User: The target is the YjbR protein from Allokutzneria.

Target sequence: MPLSSAVRQRCRAFLPPNEALHYLFPAMASADRYGGSFGVIVAVTERKVVVLACSPFSHDRPESVWAEHPRATELGPVETGAGPTITLGDLVMEFDDEYVAVVCAADAELSGDYAMPPDPLPDL

Starting minibinder sequence: MIIETRVTLLDEDGRVLYEAVMPVRETPRFPKRLAEQAARYWVEQRLDDDGKARARRLGVRAFEVEARRVPER

Modelled complex:
Amino acid sequence: MPLSSAVRQRCRAFLPPNEALHYLFPAMASADRYGGSFGVIVAVTERKVVVLACSPFSHDRPESVWAEHPRATELGPVETGAGPTITLGDLVMEFDDEYVAVVCAADAELSGDYAMPPDPLPDL
Amino acid sequence: MIIETRVTLLDEDGRVLYEAVMPVRETPRFPKRLAEQAARYWVEQRLDDDGKARARRLGVRAFEVEARRVPER
């Protein structure tokens, strides 16, 4: 299931207002240095990859910006051992199988192999 | 190899209301299966709560996503 429009709007509060949000996916992130895991939402805009740290009580509620990376940063490769994971900066992130396509699409866009489709619904 | 990903929005009678076709370059990291799933994910995002109301007003009752391989030119 895609993240809801409410979740997308909460994420936009942490992003530049004029910057297009292309991909959004939730994950559980861990860092070796602190031995713990926490919920994140990864937002891929036209200019950046932003890792949003979520509330420990609600993983669909971003509370802060954990990290930002240039858009040119590849997300993959996706490792599939015990479940799909990627490494982004210091974080190892595990996400649901349904988001593998989202992650791979974001990387395909970088190499010019994919572009987001236009909105299929007409505006009235 | 080029994949054409087709998204079709349908009314209650199965008639096509809207159609979009996107070419995608298939690679080992982005095969046809994932390209189709990405397109389906995008359509589902557009048909969330706000998009669902707009889609209902336009008579949309279903959608289809199909990917097929086509020769490059």
């Amino acid at each position: 299931m895609p993240l809801s429009s409410a979740v997308r709007q909460r994420c936009r509060a942490f992003l530049p207002p004029n910057e297009a949000l292309h991909y959004l996916f939730p994950a559980m992130a861990s860092a070796d240095r602190y031995g713990g895991s926490f919920g994140v939402i990864v937002a891929v805009t036209e200019r950046k990859v932003v890792v949003l740290a979520c509330s420990p009580f609600s993983h669909d509620r971003p509370e802060s910006v954990w990290a930002e990376h240039p858009r040119a940063t590849e997300l993959g490769p996706v490792e599939t051992g015990a479940g799909p994971t990627i490494t982004l900066g210091d974080l190892v992130m595990e996400f649901d199988d349904e988001y593998v396509a989202v992650v791979c699409a974001a990387d395909a866009e970088l190499s010019g192999d994919y572009a987001m489709p236009p909105d299929p619904l007409p505006d009235l | 190899m080029i994949i054409e990903t087709r998204v079709t929005l349908l009314d209650e009678d199965g008639r096509v209301l809207y159609e979009a076709v996107m070419p995608v370059r298939e690679t080992p990291r982005f095969p046809k299966r994932l390209a189709e799933q990405a397109a389906r994910y995008w359509v589902e995002q557009r048909l969330d709560d706000d998009g669902k109301a707009r889609a209902r007003r336009l008579g949309v009752r279903a959608f289809e996503v199909e990917a097929r391989r086509v020769p490059e030119r």

Expert: All structures and binding outcomes here are predictions, with no laboratory measurements behind them.

User: The first step is M to F at position 22, a binder strand residue resting against target P117. Might this variant be expected to bind more poorly?

Expert: No; predicted binding is similar, so the parent sequence stays. F22 meets the same proline, and its ring apparently adds little.

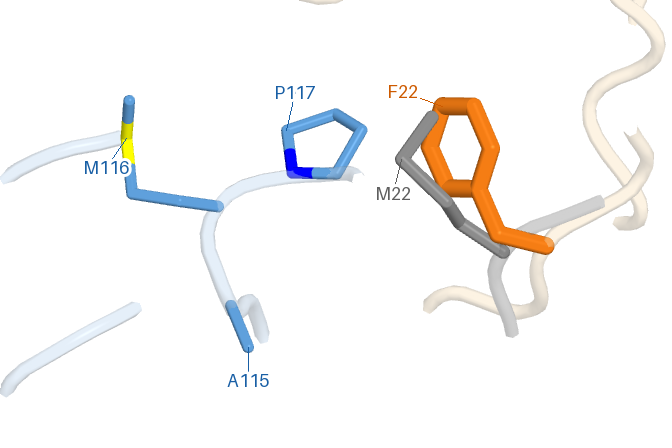
M to F at position 22 beside target A115, M116 and P117, with the old side chain gray, the new one orange and target residues blue. Throughout, dashed lines are the polar contacts of just the one model drawn; the text follows the consensus of the predictions, so the two can differ.

User: Next come A to F at position 38 and Y to F at position 41, in the binder's first helix. A38 touches target A101, while Y41 touches P2, Y99 and V102. Would this variant be preferred?

Expert: Yes, it is predicted to bind better and becomes the parent sequence. F38 reaches target Y23, A101, V102, A105, Y114 and P117, while F41 adds M1 and E98 to its earlier partners. Fuller burial of this largely hydrophobic surface probably helps, though neither mutation can be credited alone.

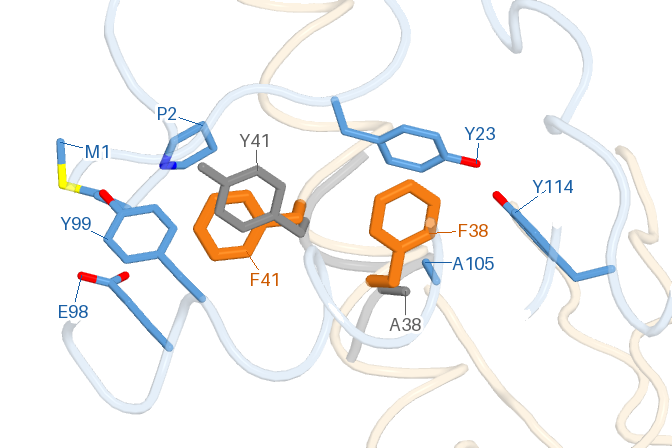
A to F at position 38 and Y to F at position 41, with target M1, P2, Y23, E98, Y99, A105 and Y114.

User: Briefly: V to T at position 24, where the binder's strand leans on target Y114, and binding?

Expert: No predicted effect, and the parent sequence stands. Threonine has nearly valine's shape and still meets Y114, so the site seems to tolerate a hydroxyl.

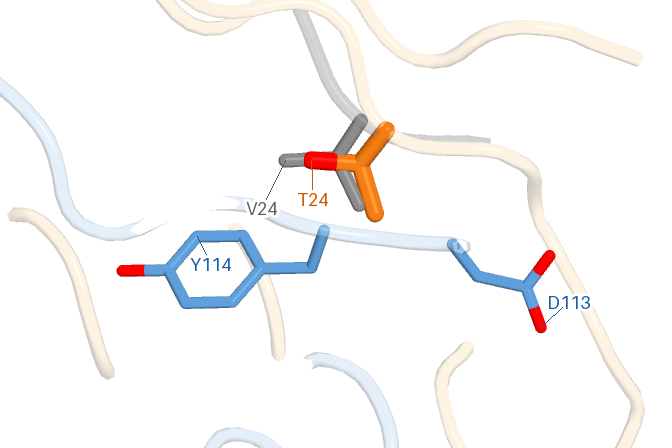
V to T at position 24, with target D113 and Y114.

User: Suppose the parent sequence acquires L to M at position 34 and R to M at position 54. In the first helix, L34 touches target V100, A101 and C104. In the second, R54 forms a salt bridge with target D119 and hydrogen bonds to the backbone of L121. Which way would binding move?

Expert: Downward, by prediction, so both are dropped. M34 keeps leucine's partners, but M54 makes no lasting target contact. Losing arginine's charge and hydrogen bond is a plausible cost, although position 34 may contribute too.

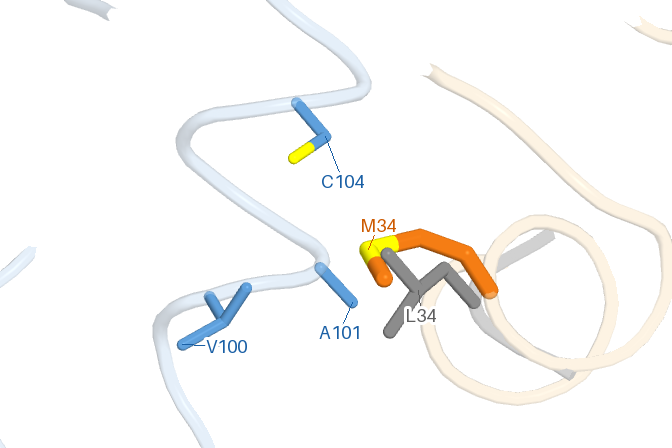
L to M at position 34, with target V100, A101 and C104.

User: What about M to F at position 22 in the current parent sequence, where M22 touches target P117 and P118? Might poorer binding be expected?

Expert: No; it should again be similar, and methionine stays. F22 holds P117 but not P118, suggesting that the latter contact matters little.

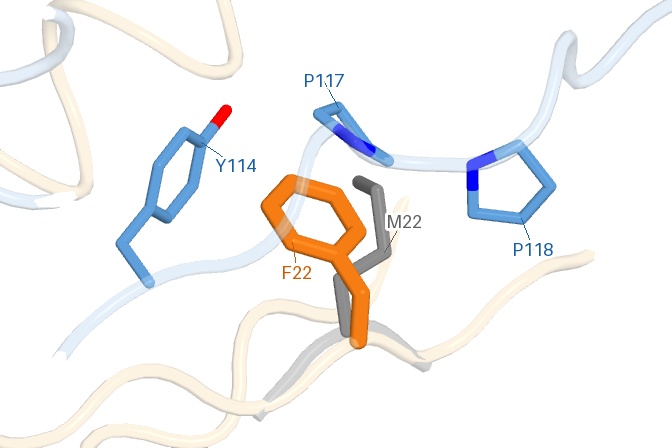
M to F at position 22, with target Y114, P117 and P118.

User: Take L to F at position 34, which sits against target V100, A101 and C104. Would it be preferred over the parent sequence?

Expert: No, the parent sequence is predicted to bind better and is kept. F34 touches the same residues, but binder F38 loses target A101 and binder D48 loses a hydrogen bond to target S5. The bulkier ring may shift how the helix sits.

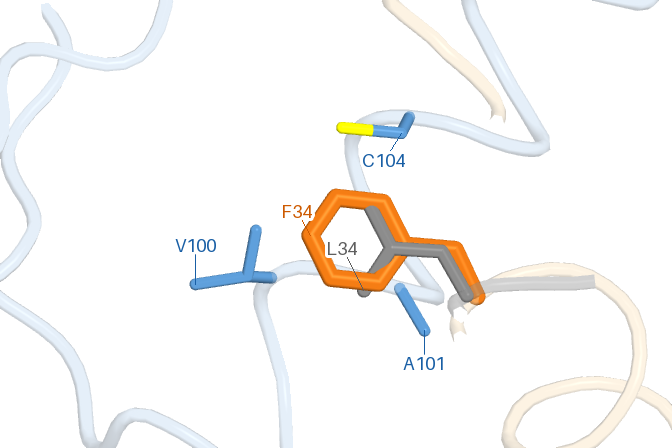
L to F at position 34, with target V100, A101 and C104.

User: Briefly: L to V at position 34, on that same target patch, and binding?

Expert: It is predicted to impair binding, so leucine stays. The shorter V34 reaches target A101 and C104 but misses V100. With both larger and smaller replacements faring worse, the site probably favors leucine's particular shape.

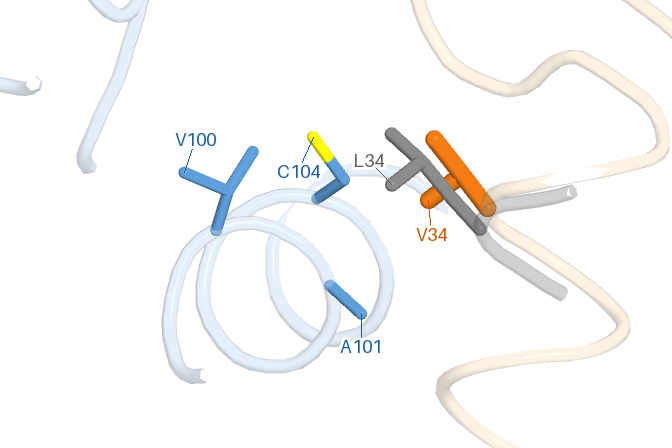
L to V at position 34, with target V100, A101 and C104.

User: Imagine R to F at position 25 with F to V at position 41. Strand residue R25 binds target D113 through a salt bridge and a backbone hydrogen bond, and F41 covers target M1, P2, E98, Y99 and V102. Where would binding go?

Expert: Sharply downward in the prediction, and the pair is discarded. No reliable bound arrangement emerges, so new contacts cannot be described. Removing a charge pair and a broad aromatic surface together may be too much, but their shares are unknown.

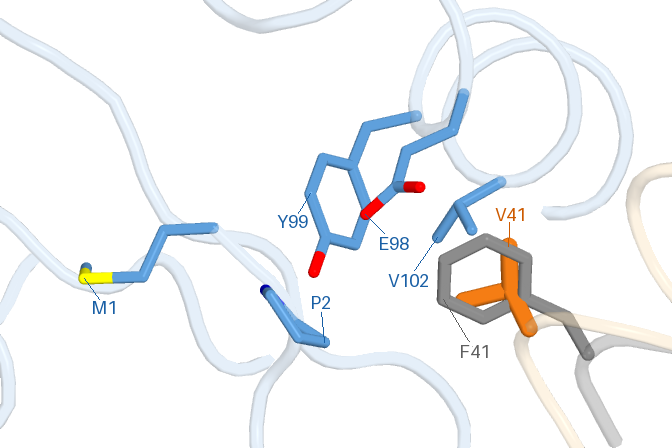
F to V at position 41, with target M1, P2, E98, Y99 and V102.

User: Now F to L at position 41 alone, replacing the ring on that same target surface. Might it be expected to bind more poorly?

Expert: Yes, poorer binding is expected, and the parent sequence stays. L41 retains only target P2 and Y99. Being hydrophobic seems insufficient here without the ring's breadth.

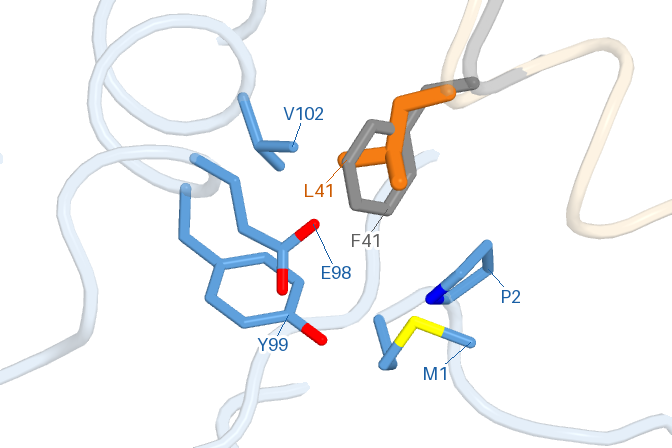
F to L at position 41, with target M1, P2, E98, Y99 and V102.

User: Consider D to E at position 49, a binder loop residue forming a salt bridge with target R8. Would this variant be preferred?

Expert: No; neither is predicted to bind better, so aspartate remains. E49 loses the bridge and lies near the similarly charged target D119, while binder R54 gains a hydrogen bond to the backbone of target P122. These changes may offset each other, or the bridge may count for little.

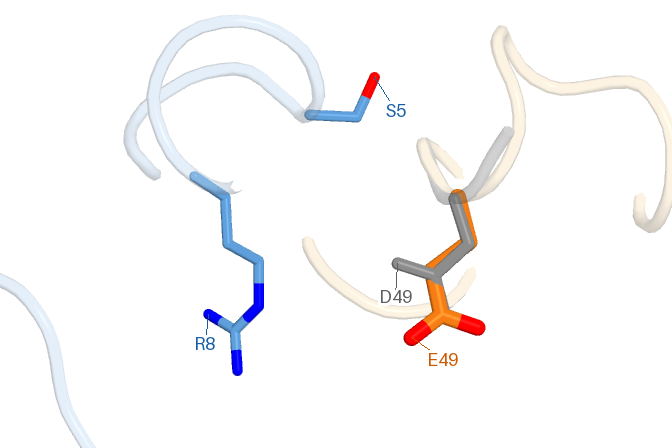
D to E at position 49, with target S5 and R8.

User: Briefly: L to F at position 58, where the binder's second helix meets target L121, P122 and L124, and binding?

Expert: No effect is predicted, and the parent sequence is unchanged. F58 keeps P122 and L124 but loses L121. This end of the target seems to accept extra bulk without rewarding it.

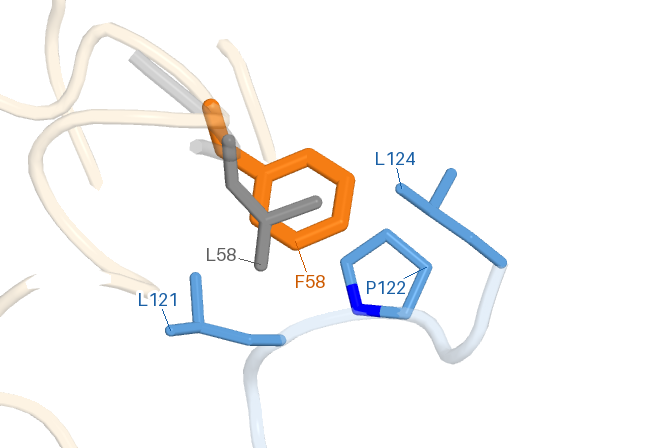
L to F at position 58, with target L121, P122 and L124.

User: If the parent sequence acquires F to Q at position 41, giving up the ring against target M1, P2, E98, Y99 and V102, which way would binding move?

Expert: Most likely downward, the prediction says, so F41 stays. Q41 hydrogen bonds to the backbone of target E98 but loses the ring's packing. That polar bond apparently cannot replace the buried hydrophobic surface.

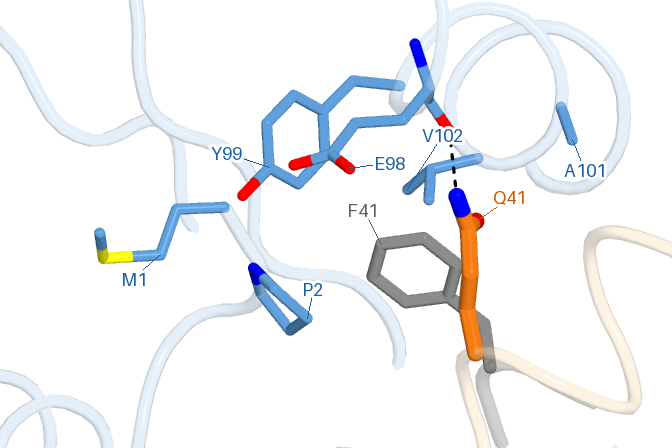
F to Q at position 41, with target M1, P2, E98, Y99, A101 and V102.

User: Next is P to R at position 23, a binder strand residue with no consistent target contact. Might poorer binding be expected?

Expert: No; it should bind better, and it becomes the parent sequence. R23 only grazes target Y114, so its contacts hardly explain the gain. Proline lacks a backbone NH and suits strands poorly, so replacing it may steady the strand carrying binder V24 and R25.

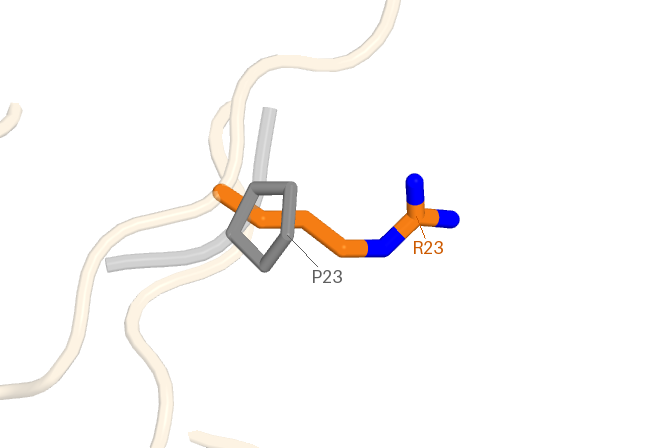
P to R at position 23, with no target residue close enough to be drawn.

User: Take F to I at position 30, a binder loop residue lying on target C104, A105 and A108. Would this variant be preferred?

Expert: No, the parent sequence is predicted to bind far better and is retained. I30 keeps C104 and A108 but loses A105. These small target side chains probably leave room for a flat ring, which a branched side chain fills poorly.

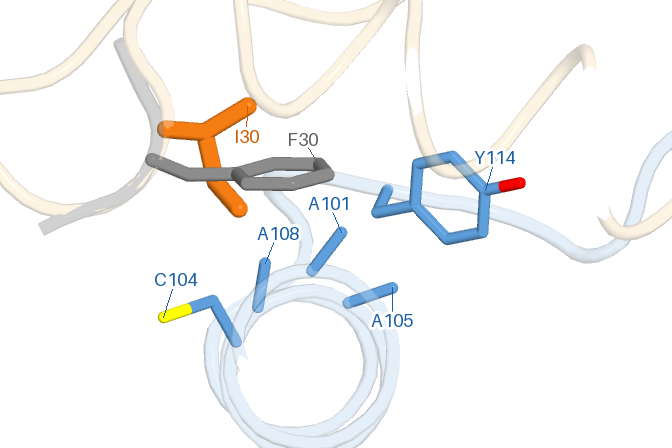
F to I at position 30, with target A101, C104, A105, A108 and Y114.

User: Briefly: F to I at position 38 plus F to Y at position 41, and binding? F38 touches target Y23, A101, V102, A105, Y114 and P117; F41 touches M1, P2, Y99 and V102.

Expert: Predicted binding is greatly impaired, so both phenylalanines stay. I38 loses target Y23 and P117. Y41 loses M1 and Y99, though it hydrogen bonds to the backbone of target L24. Thinner packing is a likely cause, but the two mutations' effects cannot be separated.

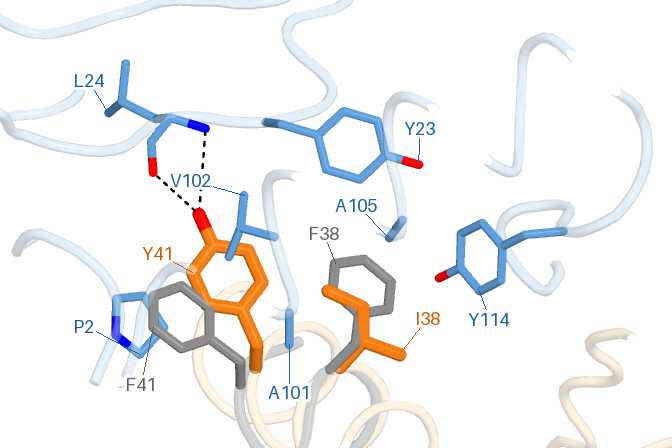
F to I at position 38 and F to Y at position 41, with target P2, Y23, L24, A101, V102, A105 and Y114.

User: Suppose L to I at position 58, against target L121, P122 and L124. Which direction would binding take?

Expert: It is predicted to stay flat, and leucine is kept. Like phenylalanine, I58 touches only P122 and L124, again suggesting that exact shape matters little here.

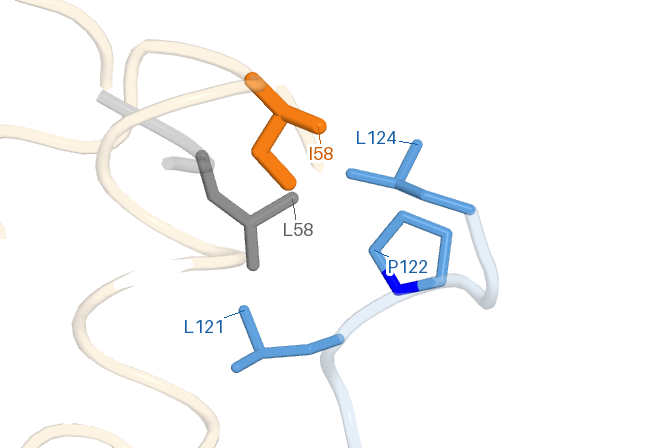
L to I at position 58, with target L121, P122 and L124.

User: Now Q to E at position 45 in the binder's first helix. Q45 touches target P2 and R8, with a backbone hydrogen bond to R8. Might this variant be expected to bind more poorly?

Expert: No; predicted binding improves, and it becomes the parent sequence. E45 still touches P2 and R8 but loses the hydrogen bond, and binder D49 loses its bridge to R8. A negative charge near that arginine may help, though E45 forms no modelled salt bridge, leaving the explanation uncertain.

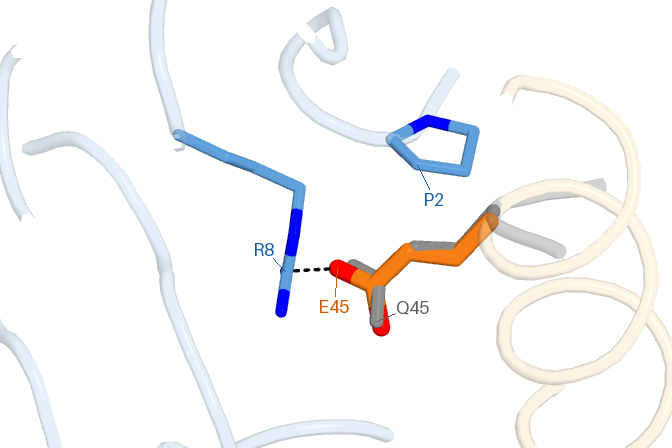
Q to E at position 45, with target P2 and R8.

User: Which design is best overall?

Expert: The one combining A to F at position 38, Y to F at position 41, P to R at position 23 and Q to E at position 45. It is predicted to bind far better than the starting design, with a confidently modelled interface.

Final sequence: MIIETRVTLLDEDGRVLYEAVMRVRETPRFPKRLAEQFARFWVEERLDDDGKARARRLGVRAFEVEARRVPER

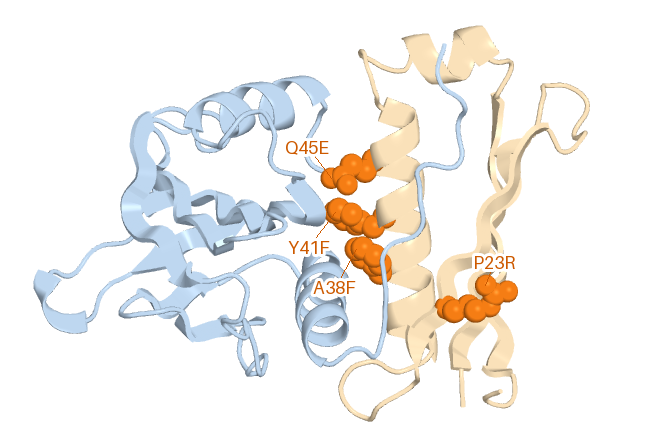
The final complex, with the target pale blue, the binder pale orange and side chains that differ from the start as orange spheres.

User: What does this target want from a binder?

Expert: The predictions favor well-fitted hydrophobic side chains along the target helix from Y99 to A108. That means phenylalanine at binder positions 30 and 41, leucine at 34, and probably phenylalanine at 38, which is only tested in pairs. Binder W42 also lies on target M116, P117 and P120, but is never varied.

Around this core, they favor glutamate at binder position 45 near target R8, and arginine over proline at 23. Binder R25 and R54 pair with target D113 and D119 and seem worth keeping, though neither is changed alone. Binder positions 22, 24, 49 and 58 tolerate the replacements tried without predicted gain.

The changes to avoid are trading the rings at 30, 38 or 41 for smaller or polar side chains, and making position 34 bulkier or shorter.